# Designing a minibinder against a sugar O-acetyltransferase

A glutamate in a surface loop marks this site on a sugar O-acetyltransferase from Bacillota. Three basic side chains of the starting design, a 66-residue minibinder, form salt bridges with it, while a leucine beside it offers a nonpolar surface. None of these binders has been made or tested; all structures and binding effects are predictions.

Target sequence: MVDEEKIRYYNNKNLKLTEDIKKCQKRCNTYNLLQSSSEKRKNIKEIIELIGINPQIEPPFHCDFGYNIEIGDNFYSNYNLTILDEAKVLIGNNVLIGPNCGIYSAEHPISIKNRNKGDEFAKNITIGDNVWIGGSVTILAGVTIGSNSTIGAGSVVTKDIPSGVVAVGNPCKVLRKLTDKELD

Starting binder: VGFFSKKPSEEMVKDMAEQLRAKGPRLLRRFRDRYRDNPNFREMLRRLAEKYGEEMRRLIREVFSE

Predicted complex (target, then binder):
């Protein structure tokens, strides 16, 4: 189960990873004190280097590394987004994220012994284009959310969500498909 | 999905030129390592070379000759 096809993490006492997290924390802390929209737009690229044009990320924002995140154009997130990017977190174009969301690519083992040894693993997360994620949504490791989908506020996304749907709940399940007019 | 998931707009090309000017060959190597077979990235390189002069072309040549 560890060492799935994507990313394999070592023990969480790894010094290089711990140092990288501390550097990213400093960058996030600096970003989170900025007040000017133009400064925020420029400085987010010091955290997430592979982000497209016209980003708008309302502080506070936190991630562990930054360099495992890739985001397309016109990304918007409201307050208090946390991305745990121990594995890759890939986000498309025109994605809107409500406040207090979490995108968690990292996991601890359920095994008590392995967790107490500091073992961790991570699985990539992918969010397609034109996705709207409502407030207080949690997205778990290994999830793919298809393009053109809407995730209802308060959802916990534990499994893949297909393209072109509205999905809600904990666990998050498809409520309905988008209409042709909604897709237009 | 992600960075270079669609054909680059003129605005994206301009932003990329600005980022490469500030961060130099290190950033371009990062893109190369991740996107070298991506047609949208190749189109981005072509447009950068056309629009942003010899300094940009030299940067591209330097990184892709490694």
């Amino acid at each position: 189960m560890v060492d799935e096809e994507k990313i394999r993490y070592y023990n969480n006492k790894n010094l290089k990873l711990t140092e990288d997290i501390k550097k990213c924390q400093k960058r996030c802390n600096t970003y989170n004190l900025l007040q000017s929209s133009s400064e925020k737009r420029k400085n987010i690229k010091e955290i997430i280097e592979l982000i497209g044009i016209n980003p708008q990320i309302e502080p506070p924002f936190h991630c562990d590394f930054g360099y495992n995140i890739e985001i397309g154009d016109n990304f918007y997130s409201n307050y208090n987004l946390t991305i745990l990017d121990e594995a890759k977190v890939l986000i498309g174009n025109n994605v809107l994220i409500g406040p207090n969301c979490g995108i968690y690519s990292a996991e601890h083992p359920i095994s008590i012994k392995n967790r107490n040894k500091g073992d961790e693993f991570a699985k990539n997360i992918t969010i397609g284009d034109n996705v709207w994620i409502g407030g207080s949504v949690t997205i778990l490791a290994g999830v793919t959310i298809g393009s053109n989908s809407t995730i209802g506020a308060g959802s916990v996304v534990t499994k893949d969500i297909p393209s072109g749907v509205v999905a809600v709940g904990n666990p998050c399940k498809v409520l309905r498909k988008l209409t042709d007019k909604e897709l237009d | 999905v992600g960075f270079f998931s669609k054909k680059p707009s003129e605005e994206m090309v301009k932003d990329m030129a600005e980022q490469l000017r500030a961060k130099g060959p290190r950033l371009l190597r990062r893109f190369r390592d991740r996107y070298r077979d991506n047609p949208n990235f190749r189109e981005m390189l072509r447009r950068l070379a056309e629009k942003y002069g010899e300094e940009m072309r030299r940067l591209i040549r330097e990184v892709f000759s490694e």

Each candidate is built on the baseline, the best design so far, and compared with it. Residues belong to the binder unless marked as the target's.

## The helices around target Glu49 and Leu50

Should Gln19→Arg go into the affinity-maturation round?

Result: Yes; it is predicted to boost binding greatly, and this candidate becomes the baseline. In helix 1, Gln19 only grazes target Lys45. Arginine lies against that lysine and hydrogen-bonds to the backbone of target Glu49 and Ile51. These bonds apparently outweigh both the neighbouring positive charge and the loss of Lys23's salt bridge to target Glu49.

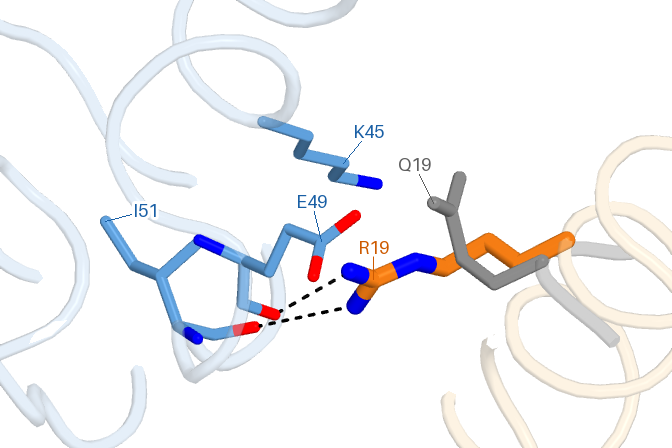
Gln19→Arg, with the old side chain gray, the new one orange, and target Lys45, Glu49 and Ile51 blue. In every panel, a dashed line is a polar contact in that particular model; the discussion ignores those that don't recur across predictions.

Should I expect Asp15→Ala/Arg30→Val to leave binding intact, or change it?

Result: Change it, much for the worse, according to the prediction. In the baseline, Asp15 pairs with target Lys45, while Arg30 in helix 2 pairs with target Glu49 and hydrogen-bonds to the backbone of target Tyr67. Small nonpolar side chains cannot make these bonds. The candidate has no reliable modelled placement, and neither substitution can be blamed alone.

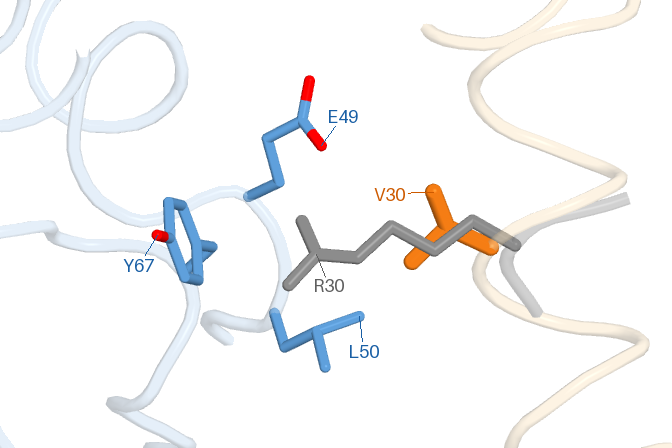
Arg30→Val with target Glu49, Leu50 and Tyr67.

What effect does Ala22→Glu have on binding?

Result: Neutral; predicted binding is about the same, so the baseline stays. Ala22 in helix 1 makes no lasting contact, whereas glutamate forms a salt bridge with target Lys42. That pairing may only just repay the cost of shedding water.

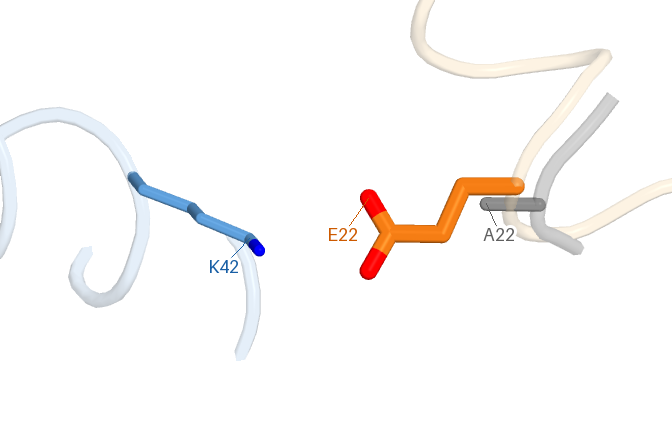
Ala22→Glu with target Lys42.

How does Phe31→Arg alter the interaction?

Result: The modelled interaction is greatly diminished. Phe31 in helix 2 rests on target Leu50. Arginine keeps that contact and adds salt bridges to target Glu49 and Glu70, but Arg26 loses its own bridge, and Met12 and Asp15 leave target Ile53. The aromatic ring probably seats the helices better.

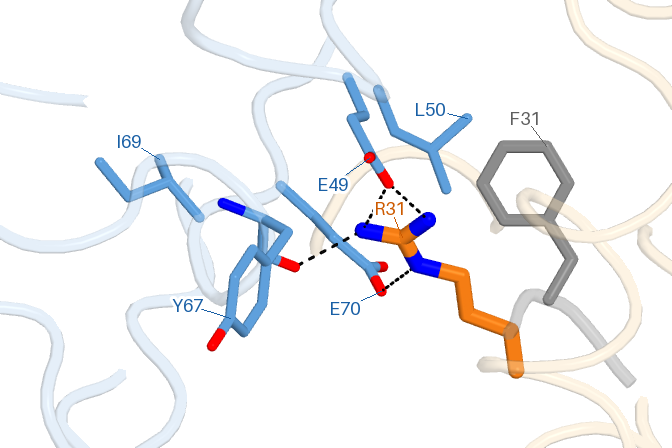
Phe31→Arg near target Glu49, Leu50, Tyr67 and Glu70, with the old binder overlaid on the new pose.

## The N-terminal loop and the start of helix 1

Does the Gly2→Thr/Met12→Ala candidate bind better or worse than the baseline?

Result: Worse; predicted binding drops. Gly2 skims several target residues, whereas threonine settles against target Leu90. In helix 1, alanine gives up most of Met12's contact with target Ile53. Either that loss or reduced loop flexibility could be responsible.

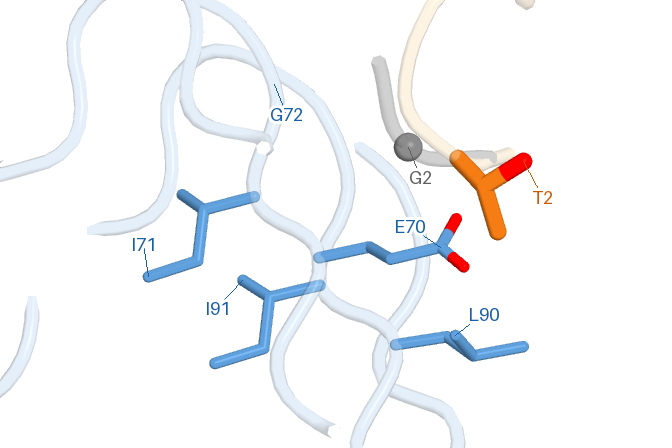
Gly2→Thr with target Glu70, Ile71, Gly72, Leu90 and Ile91.

Should Lys6→Tyr/Glu11→Leu go into the affinity-maturation round?

Result: No; the pair is expected to undermine binding. Tyrosine replaces the loop lysine's salt bridge to target Asp73 with a hydrogen bond and also touches target Asn93. Leu11 meets target Ile53, as Glu11 does. The two effects cannot be separated here.

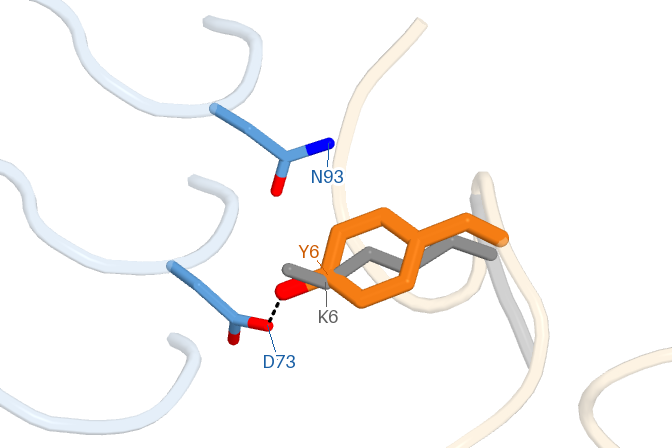
Lys6→Tyr with target Asp73 and Asn93.

Should I expect Glu11→Ile to leave binding intact, or change it?

Result: Change it, for the worse, in the model. Both side chains lean on target Ile53 from helix 1, so the contacts do not explain the drop. A hydrophobic neighbour does not guarantee that a hydrophobic substitution helps.

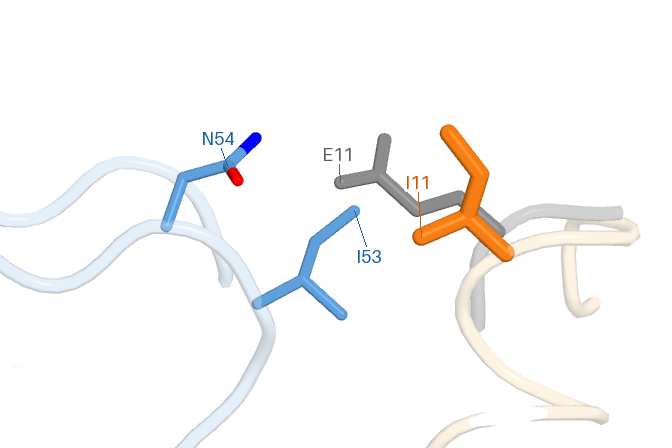
Glu11→Ile with target Ile53 and Asn54.

## Along the target loop from Glu49 to Ile53

How would you characterise the effect of Arg30→Leu?

Result: Unfavourable; computed binding suffers. Leucine touches target Glu49 and Leu50 but forfeits arginine's salt bridge to the former and its hydrogen bond to the backbone of target Tyr67. Packing alone seems insufficient here, which fits the earlier candidate carrying valine.

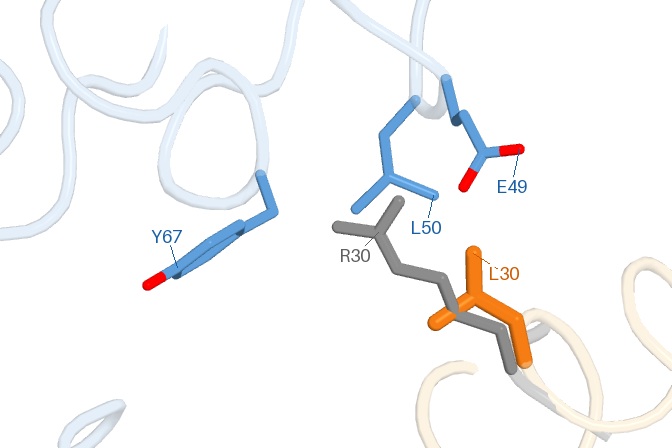
Arg30→Leu with target Glu49, Leu50 and Tyr67.

How does Arg19→Leu alter the interaction?

Result: The predicted interaction is sharply diminished. No dependable bound arrangement emerges, so the new contacts are unknown. Leucine's side chain cannot donate hydrogen bonds to the backbone of target Glu49 and Ile51, which suggests that these bonds help anchor helix 1.

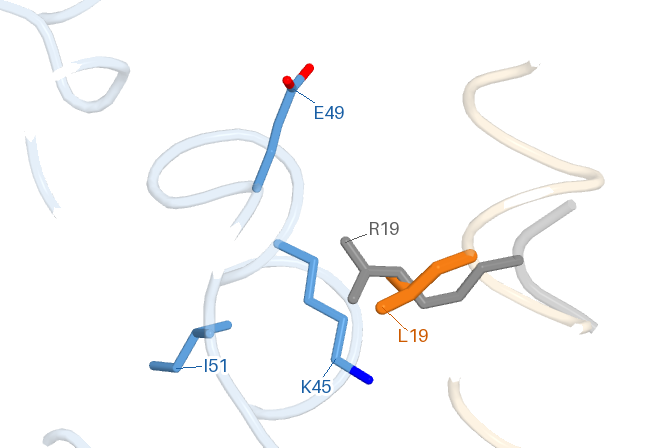
Arg19→Leu with target Lys45, Glu49 and Ile51.

I'm deciding whether to order Phe3→Leu. Does it bind better or worse than the baseline?

Result: Much better; predicted binding improves, and this becomes the baseline. In the N-terminal loop, leucine keeps the contacts with target Leu50 and Ile51 while releasing target Gly52 and Glu70. The Gly2 backbone now hydrogen-bonds to target Asn93 and Asp129, and Val1 touches the latter, although Lys6 loses its salt bridge. The smaller side chain may let the loop settle more snugly.

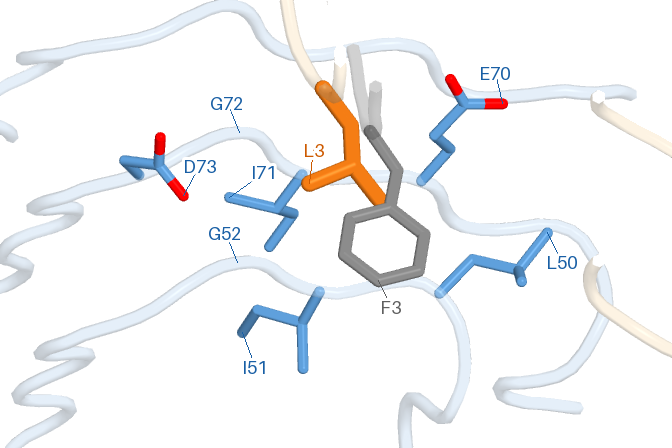
Phe3→Leu with target Leu50 to Gly52 and Glu70 to Asp73.

Should Arg26→Met/Phe31→Met go into the affinity-maturation round?

Result: No; it is predicted to undermine binding severely. Met31 still touches target Leu50, but Met26 loses the salt bridge to target Glu49 and finds no stable partner. Gly2's hydrogen bonds also disappear. Either helix 2 substitution, or both, could be the cause.

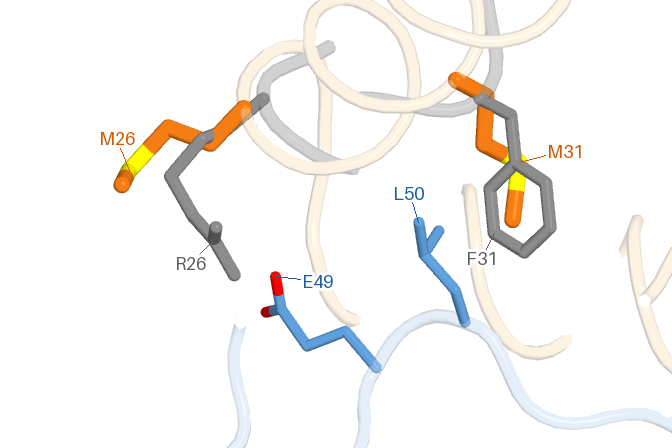
Arg26→Met/Phe31→Met with target Glu49 and Leu50.

Should I expect Met12→Ser/Tyr35→Phe to leave binding intact, or change it?

Result: Change it, for the better, in the prediction; both substitutions join the baseline. Serine retains little of methionine's contact with target Ile53. In helix 2, Phe35 stays against target Glu70 without tyrosine's hydrogen bond. These losses do not explain the gain, and neither substitution can take sole credit.

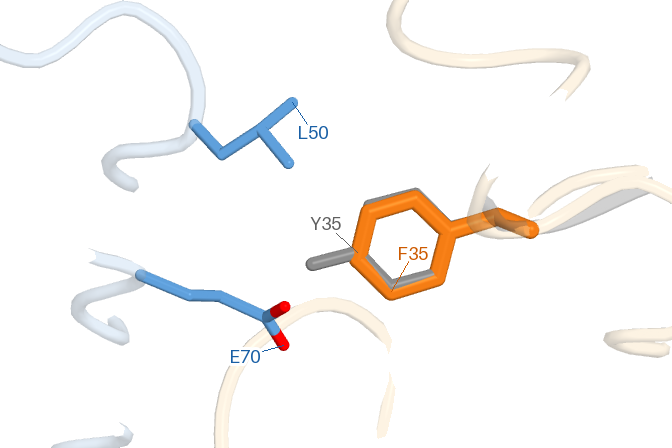
Tyr35→Phe with target Leu50 and Glu70.

What effect does Leu3→Lys have on binding?

Result: Strongly unfavourable; modelled binding suffers. Lysine still lies on target Leu50 and Ile51 and adds a hydrogen bond to the latter's backbone. However, Val1 and Gly2 switch partners, abandoning target Asn93 and Asp129. A charge is probably costly in this nonpolar spot.

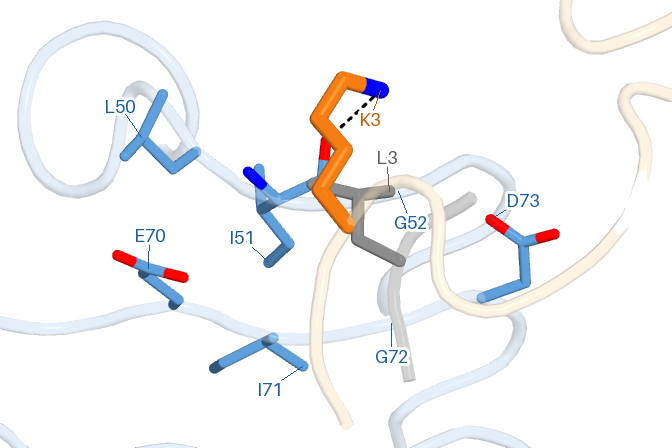
Leu3→Lys with target Leu50, Ile51 and Gly72.

## The polar contacts at target Glu49, Lys45 and Asp73

How does Arg26→Tyr alter the interaction?

Result: It leaves the predicted interaction essentially unaltered, and Arg26 stays. Tyrosine trades the salt bridge to target Glu49 for a hydrogen bond and packing with the same residue. Engaging that glutamate may matter more here than carrying a charge.

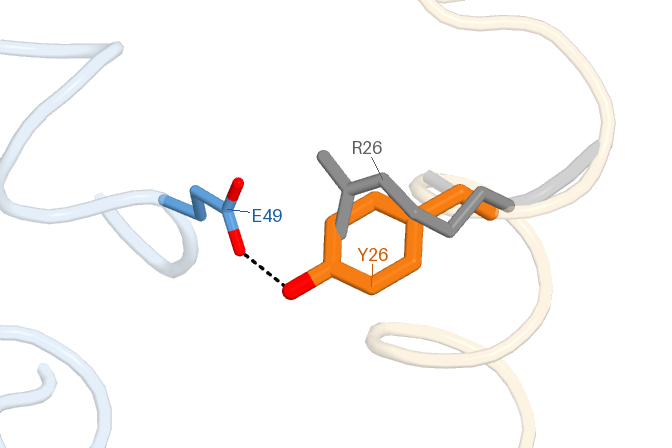
Arg26→Tyr with target Glu49.

Does the Asp15→Glu candidate bind better or worse than the baseline?

Result: Neither; predicted binding is about the same, and Asp15 stays. The longer acid preserves the salt bridge to target Lys45 and the contact with target Ile53, so the extra methylene seems easily accommodated.

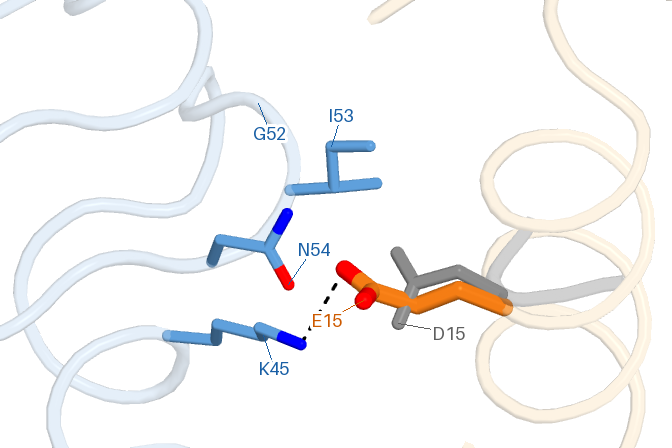
Asp15→Glu with target Lys45, Gly52, Ile53 and Asn54.

Should Ser12→Asn/Asp15→Gln go into the affinity-maturation round?

Result: Optional; computed binding seems unaffected, and the baseline stays. Gln15 still touches target Ile53 but loses the salt bridge to target Lys45, while Asn12 gains a hydrogen bond to target Asp73. The changes may cancel, or each may matter little.

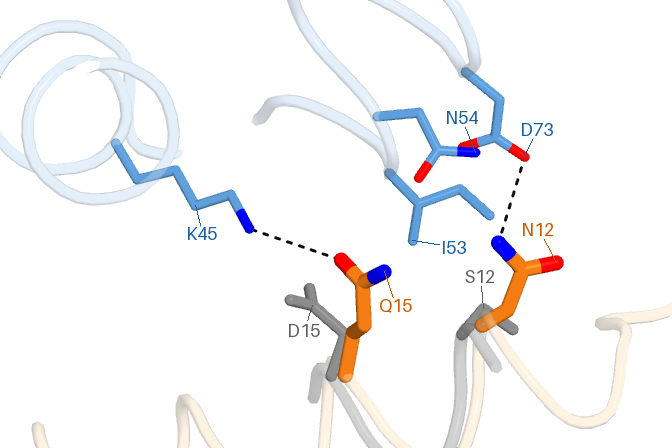
Ser12→Asn/Asp15→Gln with target Lys45, Ile53, Asn54 and Asp73.

## The patch between target Leu50 and Glu70

Should I expect Leu3→Gln to leave binding intact, or change it?

Result: Change it, for the worse, in the model. Glutamine hydrogen-bonds to the backbone of target Ile51 but loses leucine's contacts with target Leu50 and Gly72. As with lysine, an added polar bond seems a poor exchange for a nonpolar fit.

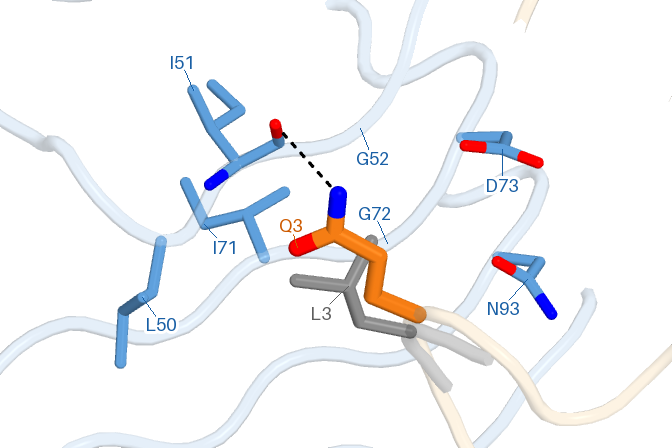
Leu3→Gln with target Leu50, Ile51, Gly52 and Gly72.

How would you characterise the effect of Leu3→Phe/Phe35→Tyr?

Result: Very unfavourable; predicted binding suffers badly when these starting residues return. Tyr35 regains its hydrogen bond to target Glu70, Phe3 touches target Gly52 instead of Gly72, and Gly2 loses its bonds to target Asn93 and Asp129. This agrees with the earlier preference for Leu3, though position 35's share remains unknown.

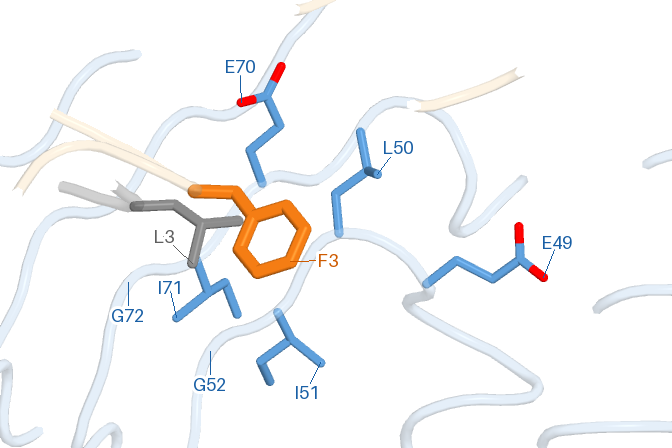
Leu3→Phe with target Glu49 to Gly52 and Glu70 to Gly72.

## The whole interface

The best design carries Phe3→Leu/Met12→Ser/Gln19→Arg/Tyr35→Phe. It is predicted to bind far better than the start, with a confidently modelled interface.

Final binder: VGLFSKKPSEESVKDMAERLRAKGPRLLRRFRDRFRDNPNFREMLRRLAEKYGEEMRRLIREVFSE

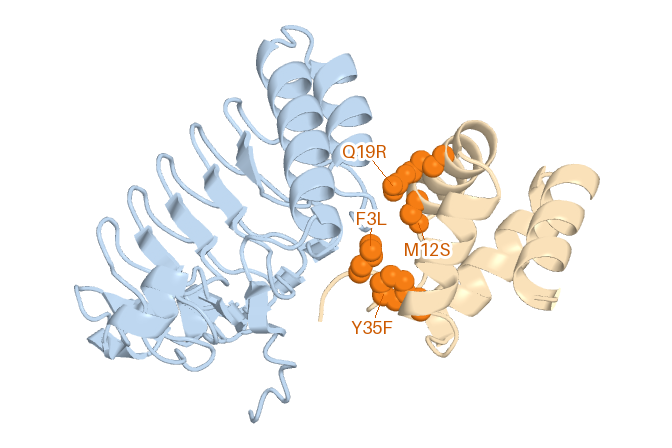
The final complex, with the target pale blue, the binder pale orange, and side chains that differ from the start as orange spheres.

The predictions favour two anchors: an arginine at binder position 19 that hydrogen-bonds to the backbone of target Glu49 and Ile51, and a leucine at position 3 against target Leu50 and Ile51. In helix 2, they favour Arg30 for its bonds to target Glu49 and Tyr67, and Phe31 over target Leu50. Ser12 and Phe35 are supported only as a pair. There is more latitude at position 26 (arginine or tyrosine), position 15 (either acid) and position 22 (alanine or glutamate).

The predictions argue against lysine, glutamine or phenylalanine at position 3, aliphatic replacements at 11, 19 and 30, and arginine at 31. They do not reward extra salt bridges or hydrogen bonds that come at the expense of the nonpolar fit around target Leu50.